# Reading a Binder Interface, One Substitution at a Time

The target is an HTH gntR-type domain-containing protein from Pseudomonadota; GntR-family proteins are typically bacterial transcription regulators that bind DNA. The binder is a 63-residue helical minibinder. Everything said here about structure and binding comes from computation; none of it has been measured in a laboratory.

Target sequence: MRNPQHALKIDIDRRQTLPIYLQICERFKAAIRAKHLKPGDRVPALRALATQLNTARGTVETAYDILVDEGYLQMRGAAGTFVSSSLPASVLNLAAPRVRECADVPRAEPALT

Starting design: SSPLGRALRRAFRRFARRDSPEARRVLRRAIRDTYGDPQDSEYFIRLLDQDPRAFVRFMRRIL

A model of the two together, with the target as the first chain:
Amino acid sequence: MRNPQHALKIDIDRRQTLPIYLQICERFKAAIRAKHLKPGDRVPALRALATQLNTARGTVETAYDILVDEGYLQMRGAAGTFVSSSLPASVLNLAAPRVRECADVPRAEPALT
Amino acid sequence: SSPLGRALRRAFRRFARRDSPEARRVLRRAIRDTYGDPQDSEYFIRLLDQDPRAFVRFMRRIL
């Protein structure tokens, strides 16, 4: 039986200016914070998630690279990609999470005003 | 490691070596090819135009 946490509840909001890759990052972090994804859980392959979300593989790849760099995911080669066994301390002891904690990803303000 | 990722890496390296109108055109094309959704491709192109230092730092992390 497949782990229900592998079917992430991601609603990509195409009306906001926030890039899709950042929305993917935030959804993974929220799922890990809420313990819907647990250490050692397998996450979808890039192609599978891109198909599920109807988005470009490059978008999912960027999100996964960021999540790996930040310690949320670990790539295990041919075995796939998994939720890190050593999650960041802020996740393990949450009281007041901050959004958009994808590290150092620039937030180009949409100068739409 | 994908073919689109290789084209983007090549276009980025060309731009980083010498920022020119031609290098930017090639780079914008590679961004649009890699991030087929305008929401993402337009974000990266806007970042390139508004803050090229931040764009370079980010691309070096993910490429």

The starting design places helices 2, 3 and 4, and the loop after helix 2, against the target. On helix 2, binder Tyr35 lies against target Gly58 and Thr59 and hydrogen-bonds to Thr62. In the loop, Asp37 forms a salt bridge with target Arg14, touches Ile20 and hydrogen-bonds to Thr55. On helix 3, Gln39 and Asp40 hydrogen-bond to the target's backbone around residues 13 to 21, while Tyr43 and Phe44 meet Tyr21. On helix 4, Phe58 sits among Tyr21, Ile66, Val105 and Pro106, and Arg61 pairs with Asp69.

Each design below changes the incumbent, the best design so far. A design that is predicted to do better becomes the new incumbent; otherwise the incumbent stays.

## 1. Arg61Tyr

What happens when a positive side chain on helix 4 becomes a neutral aromatic one?

Prediction: Arg61Tyr is predicted to impair binding, and the incumbent stays. Arg61 forms a salt bridge with target Asp69. Tyr61 has no confidently modelled position. A likely reason is the lost positive charge, which tyrosine cannot replace beside an acidic residue.

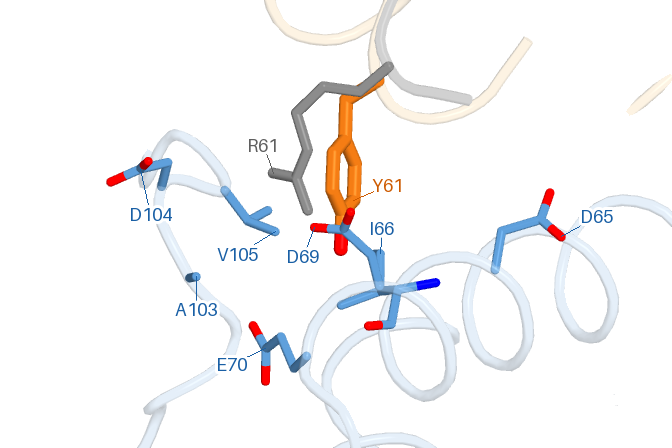
Close-up of Arg61Tyr, laid onto the earlier design's pose, with target residues including Asp69 and Glu70. Only one of the repeated predictions is pictured each time, with dashes for its possible hydrogen bonds; some don't hold up in repeat predictions, and the text doesn't count them.

## 2. Phe44Trp

Can helix 3 take a larger aromatic ring at position 44?

Prediction: Phe44Trp is expected to reduce affinity, so Phe44 is kept. Phe44 rests against target Tyr21, whereas the placement of Trp44 is uncertain. Tryptophan keeps the aromatic character but is bulkier, so size may be the problem.

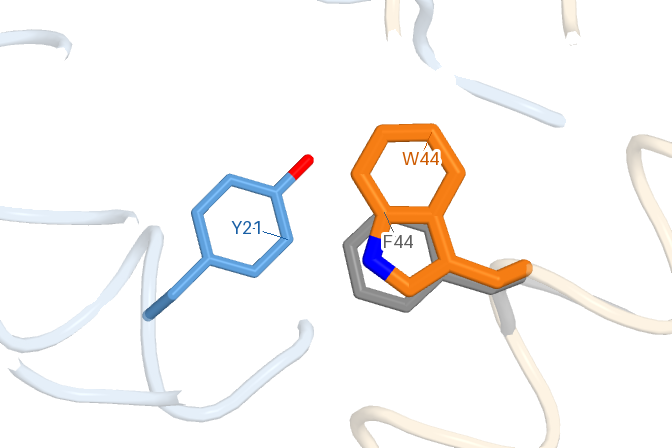
Close-up of Phe44Trp, laid onto the earlier design's pose, with target residue Tyr21.

## 3. Asp37Tyr

Does the loop after helix 2 accept a large aromatic residue in place of a small acidic one?

Prediction: Asp37Tyr is predicted to bind more weakly, and the incumbent is unchanged. Asp37 has a salt bridge with target Arg14, contact with Ile20 and a hydrogen bond to Thr55. Tyr37 cannot be placed with confidence. Losing the negative charge opposite Arg14 probably matters.

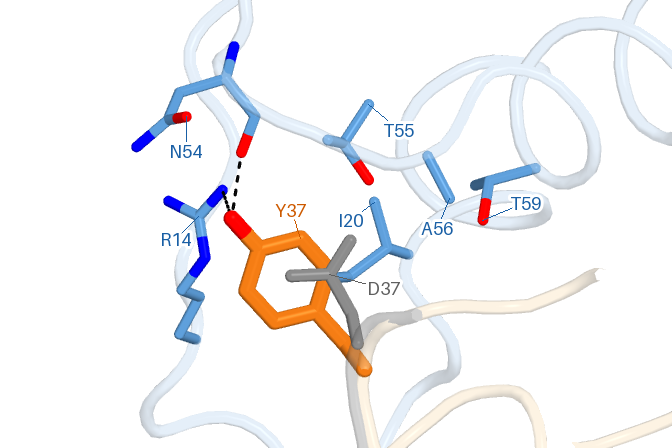
Close-up of Asp37Tyr, with target residues including Arg14, Ile20 and Thr55.

## 4. Arg53Glu

What does reversing a charge near the start of helix 4 do?

Prediction: Arg53Glu is predicted to improve binding and becomes the new incumbent. Neither Arg53 nor Glu53 has a steady contact with the target. Elsewhere on helix 4, Arg61 now also lies against target Asp69, and Ile62 gains contact with Asp65. Those gains accompany the substitution, but the contacts do not show how position 53 would cause them.

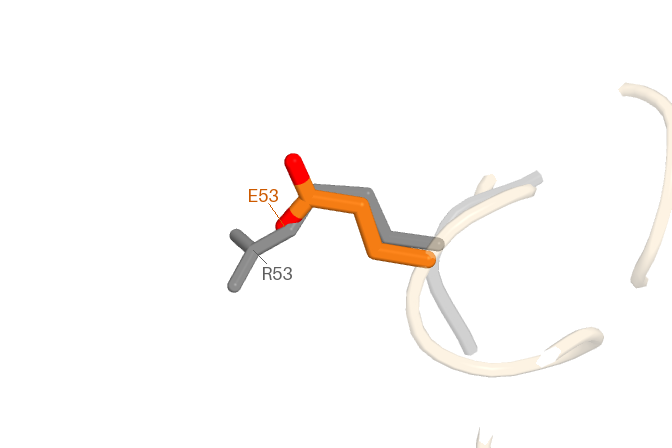
Close-up of Arg53Glu; no target residue is close enough to be drawn.

## 5. Asp37Phe

With Glu53 now in place, how does the loop respond to a purely hydrophobic ring at position 37?

Prediction: Asp37Phe is predicted to be strongly deleterious, and Asp37 remains. The aspartate again pairs with target Arg14, touches Ile20 and hydrogen-bonds to Thr55; Phe37 has no dependable pose. Phenylalanine offers neither charge nor hydrogen bonding, which fits the loss.

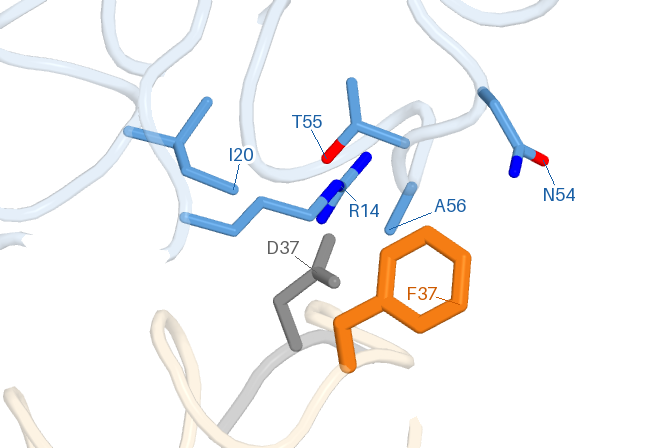
Close-up of Asp37Phe, with target residues including Arg14, Ile20 and Thr55.

## 6. Gln50Arg

Does adding a positive charge at the end of helix 3 change anything?

Prediction: Gln50Arg is predicted to be neutral, and the incumbent stays. Gln50 only grazes target Ala111, and Arg50 makes no lasting contact. With so little interaction on either side of the change, a flat result is unsurprising.

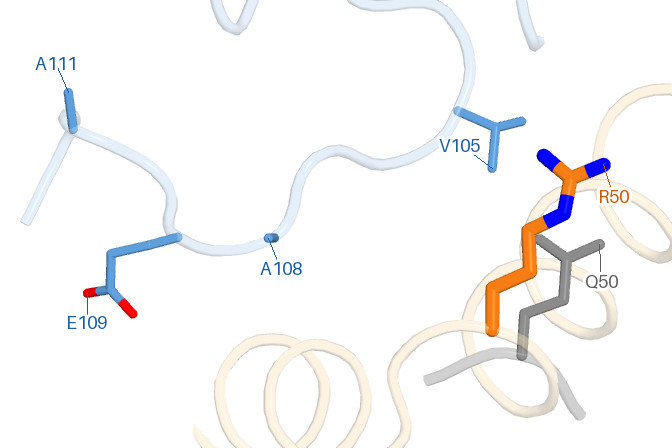
Close-up of Gln50Arg, with target residues including Glu109 and Ala111.

## 7. Arg46Leu

What if a charged residue on helix 3 becomes a greasy one?

Prediction: Arg46Leu is expected to reduce affinity by a large margin, so Arg46 is retained. Yet Arg46 has no steady contact with the target, and Leu46 has no confident placement. The contacts leave this result unexplained.

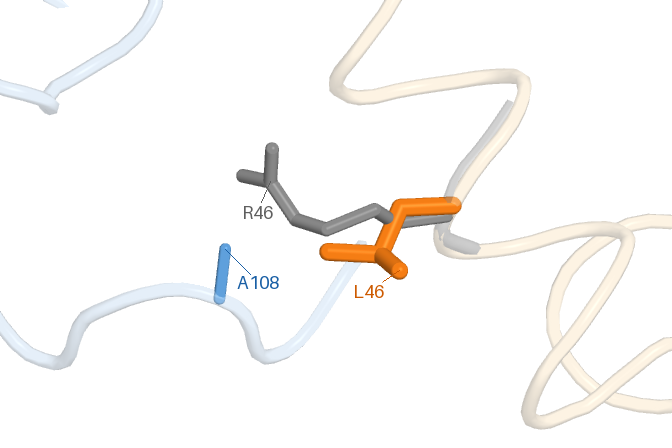
Close-up of Arg46Leu, with target residue Ala108.

## 8. Tyr35Ala

How much depends on the side chain at position 35 of helix 2?

Prediction: Tyr35Ala is predicted to bind far more weakly, and the incumbent holds. In the incumbent, Tyr35 covers target Gly58, Thr59 and Thr62, and hydrogen-bonds to Thr62. Ala35 is not confidently positioned. Alanine is too small to replace the ring and has no polar group in its side chain, so both kinds of interaction are probably lost.

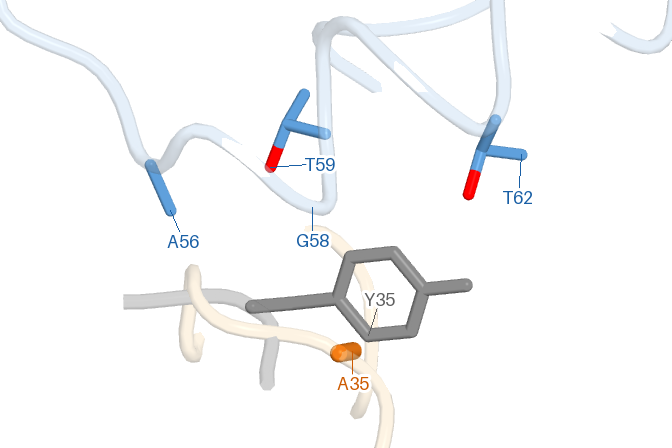
Close-up of Tyr35Ala, with target residues including Gly58, Thr59 and Thr62.

## 9. Tyr35Gln

Could a polar side chain without a ring serve at the same position?

Prediction: Tyr35Gln is predicted to impair binding severely, and Tyr35 stays. The tyrosine's contacts with Gly58, Thr59 and Thr62 are not reliably replaced, because Gln35 lacks a confident pose. Glutamine can still hydrogen-bond, so polarity alone seems insufficient here.

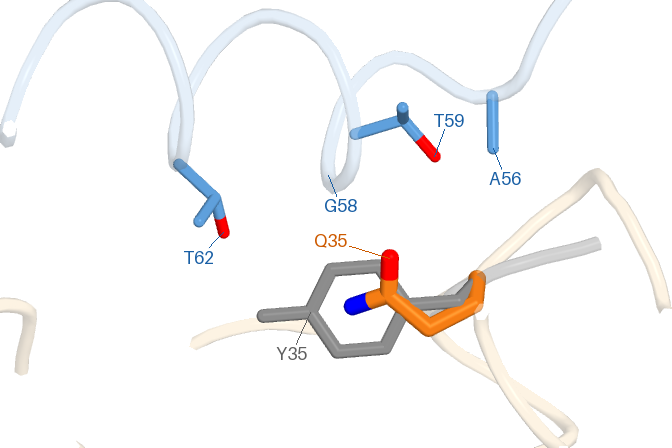
Close-up of Tyr35Gln, laid onto the earlier design's pose, with target residues including Gly58, Thr59 and Thr62.

## 10. Asp37Leu

Does a hydrophobic residue without a ring suit the loop at position 37?

Prediction: Asp37Leu is predicted to be highly deleterious, leaving the incumbent in place. Asp37 has its salt bridge with target Arg14, its contact with Ile20 and its hydrogen bond to Thr55, while Leu37 cannot be confidently placed. As with tyrosine and phenylalanine, the negative charge is gone.

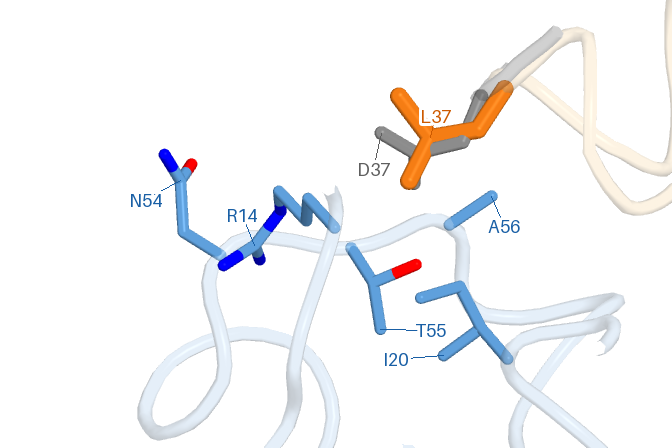
Close-up of Asp37Leu, with target residues including Arg14, Ile20 and Thr55.

## 11. Met59Phe

What follows from exchanging a flexible hydrophobic residue for an aromatic one on helix 4?

Prediction: Met59Phe is expected to enhance affinity, and it joins Arg53Glu in the new incumbent. Neither Met59 nor Phe59 steadily touches the target. The benefit therefore has no visible explanation at the interface.

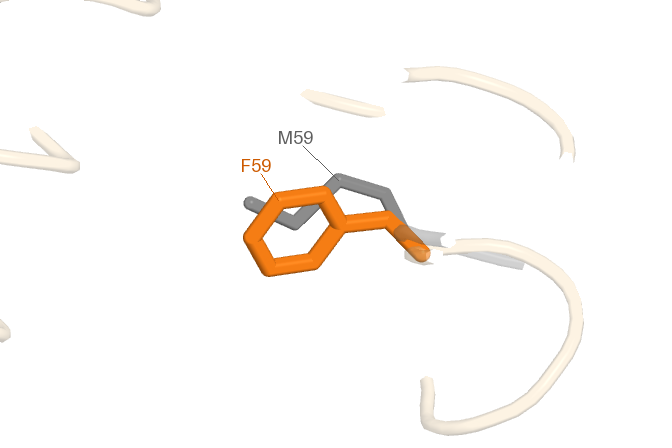
Close-up of Met59Phe; no target residue is close enough to be drawn.

## 12. Phe44Leu

Can a smaller, non-aromatic residue replace Phe44?

Prediction: Phe44Leu is predicted to bind much more weakly, so the incumbent stays. Leu44 still touches target Tyr21, just as Phe44 does. Nearby, Asp40 gains contact with Tyr21 and a hydrogen bond to Thr59 but loses its bond to the backbone of Tyr21; Tyr43 gains Arg107, and Phe58 loses Thr62. Leucine's smaller, non-aromatic side chain may be a poorer partner for Tyr21.

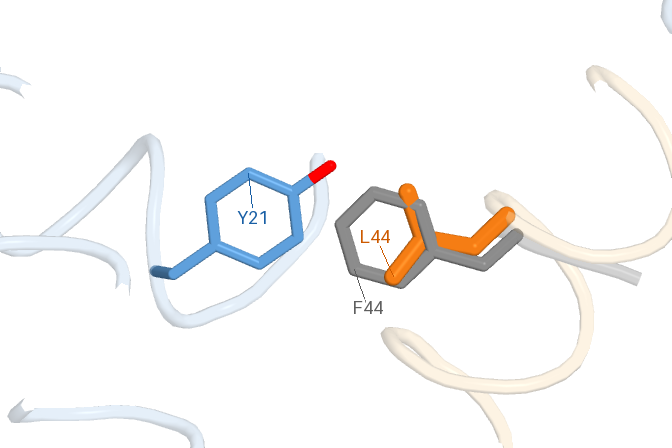
Close-up of Phe44Leu, with target residue Tyr21.

## 13. Gln39Asn

Does shortening an amide side chain on helix 3 matter?

Prediction: Gln39Asn is predicted to be neutral, and Gln39 is kept. Gln39 hydrogen-bonds to the backbone of target Asp13, Gln16 and Leu18, and touches Arg14, Leu18 and Ile20. Asn39 bonds to the backbone of Arg14 and Gln16. Both carry an amide, which may be why the shorter residue copes despite fewer contacts.

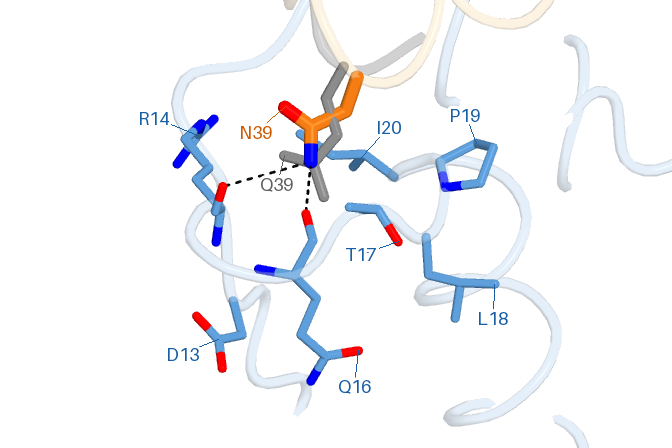
Close-up of Gln39Asn, with target residues including Asp13, Arg14, Gln16 and Leu18.

## 14. Arg61Leu

What if position 61 becomes hydrophobic but not aromatic?

Prediction: Arg61Leu is predicted to be deleterious, and the incumbent persists. Arg61 now has salt bridges with both target Asp69 and Glu70. Leu61 still touches Asp69 but forms no salt bridge. Contact without a positive charge appears to be a weak substitute.

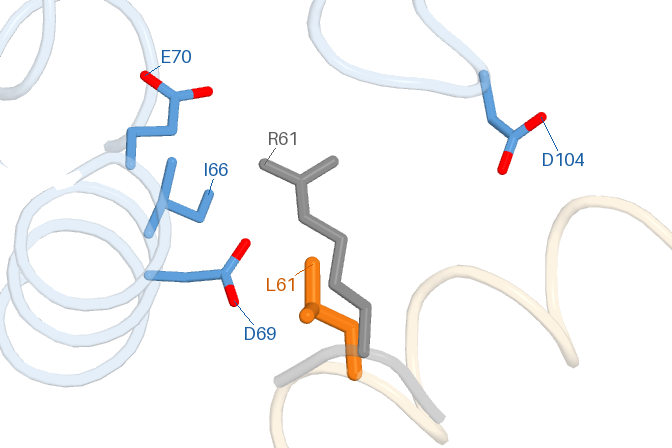
Close-up of Arg61Leu, with target residues including Asp69 and Glu70.

## 15. Tyr35Gln, revisited

Does glutamine at position 35 fare differently now that Phe59 is present?

Prediction: Tyr35Gln is again expected to reduce affinity greatly, and Tyr35 remains. Its contacts with target Gly58, Thr59 and Thr62 give way to an uncertain placement for Gln35. The missing aromatic ring is still the simplest explanation.

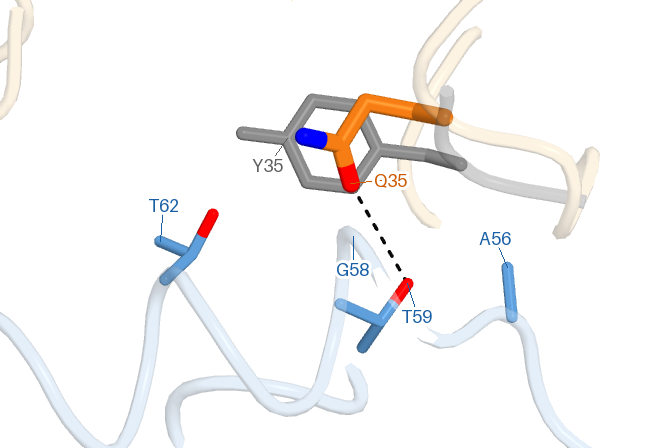
Close-up of Tyr35Gln, with target residues including Gly58, Thr59 and Thr62.

## 16. Tyr35Leu

Would hydrophobic bulk without a hydroxyl group do at position 35?

Prediction: Tyr35Leu is predicted to bind far more weakly, and the incumbent stands. Tyr35 both covers Gly58, Thr59 and Thr62 and hydrogen-bonds to Thr62; Leu35 has no trustworthy pose. Leucine is hydrophobic but cannot supply the hydrogen bond or the ring.

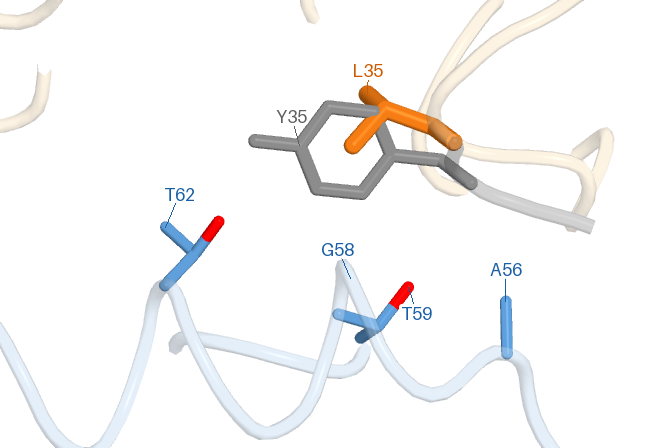
Close-up of Tyr35Leu, with target residues including Gly58, Thr59 and Thr62.

## 17. Arg61Asn

Can a small, neutral polar residue stand in for Arg61?

Prediction: Arg61Asn is predicted to impair binding, so Arg61 is retained. The arginine's salt bridges with target Asp69 and Glu70 disappear, and Asn61 makes no steady contact. Asparagine is polar but shorter and uncharged, consistent with a need for positive charge.

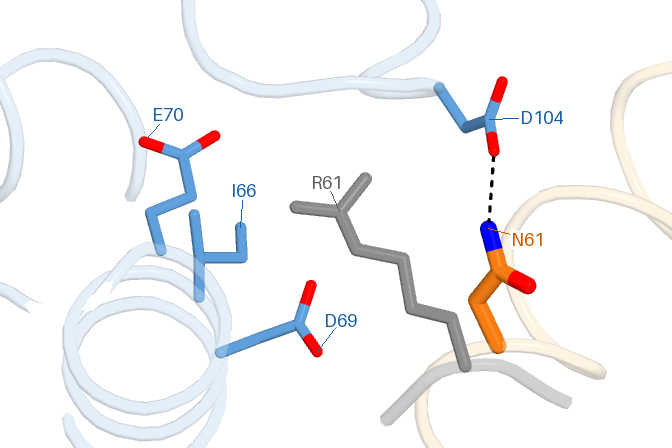
Close-up of Arg61Asn, with target residues including Asp69 and Glu70.

## 18. Thr34Tyr

What does a large aromatic residue do beside Tyr35 on helix 2?

Prediction: Thr34Tyr is predicted to bind more tightly and becomes part of the new incumbent, alongside Glu53 and Phe59. Thr34 makes only marginal contact with target Ala56, Gly58 and Thr59. Tyr34 lies against Gly58 and hydrogen-bonds to Glu61. Its greater size and polar hydroxyl group plausibly account for the gain.

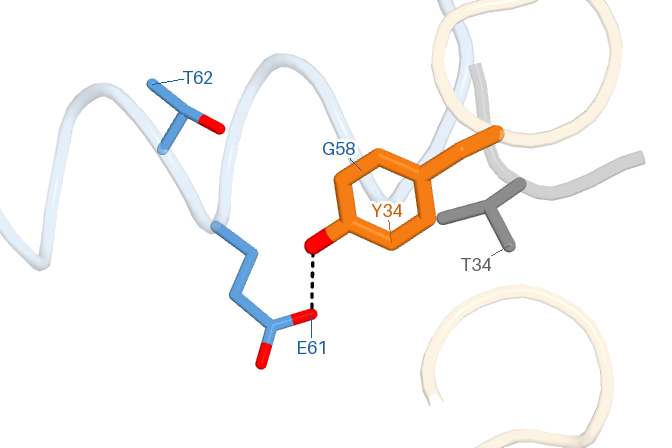
Close-up of Thr34Tyr, with target residues Gly58, Glu61 and Thr62.

## 19. Phe44Leu, revisited

Does the presence of Tyr34 change how leucine performs at position 44?

Prediction: Phe44Leu is predicted to be deleterious, and Phe44 stays. Leu44 keeps contact with target Tyr21. Around it, Asp40 gains Tyr21 and a hydrogen bond to Thr59 but loses Pro19, Tyr43 loses Tyr21, and Phe58 loses Thr62. The smaller side chain may support this hydrophobic patch less well.

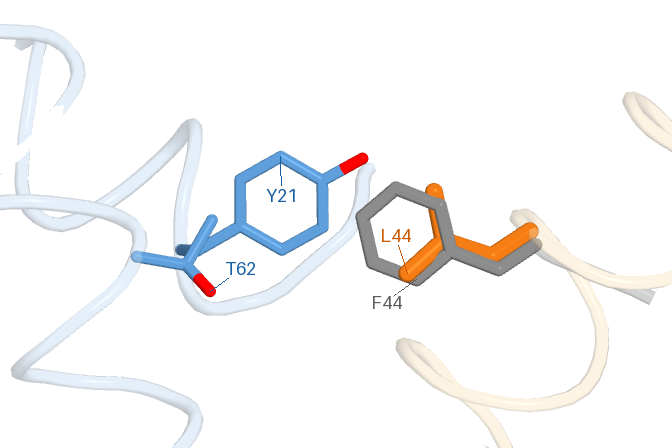
Close-up of Phe44Leu, with target residues Tyr21 and Thr62.

## The resulting design

The overall best is the incumbent carrying Arg53Glu, Met59Phe and Thr34Tyr. It is predicted to bind far better than the starting design, and its modelled interface is confident.

Final design: SSPLGRALRRAFRRFARRDSPEARRVLRRAIRDYYGDPQDSEYFIRLLDQDPEAFVRFFRRIL

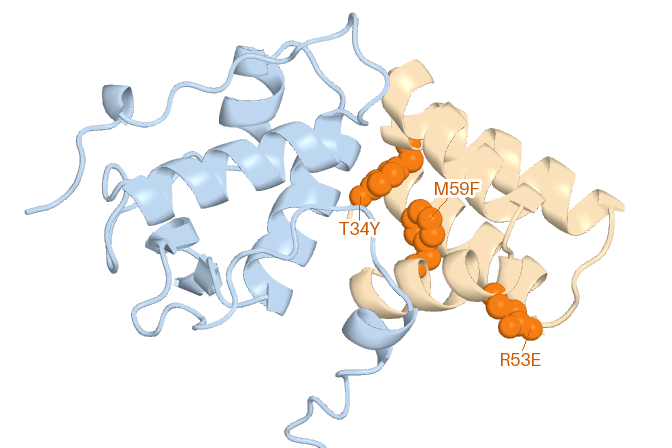
The whole final complex, with the target in pale blue, the binder in pale orange and the side chains that differ from the start as orange spheres.

## What this target wants from a binder

The predictions favor tyrosine at position 35, against target Gly58, Thr59 and Thr62. Alanine, glutamine and leucine all fare far worse, suggesting that ring and hydroxyl group work together, although no variant separates them. Tyrosine at 34 adds contact with Gly58 and a hydrogen bond to Glu61.

Two positions appear to want charge. Aspartate at 37 faces target Arg14, and every neutral replacement tried is unfavorable. Arginine at 61 faces Asp69 and Glu70, and tyrosine, leucine and asparagine all do worse.

At position 44, phenylalanine is favored against Tyr21 over both bulkier tryptophan and smaller leucine. Position 39 is more forgiving: glutamine and asparagine are predicted to perform alike, both hydrogen-bonding to the target's backbone. Asp40, Tyr43, Phe58 and Ile62 also line the final interface, but they are never varied, so their individual importance is untested.

Contacts do not tell the whole story. Glutamate at 53 and phenylalanine at 59 are favored without touching the target, while leucine at 46 is strongly disfavored for no visible reason. The predictions favor avoiding neutral residues at 37 and 61, keeping the tyrosine at 35, and testing positions away from the interface rather than assuming they are silent.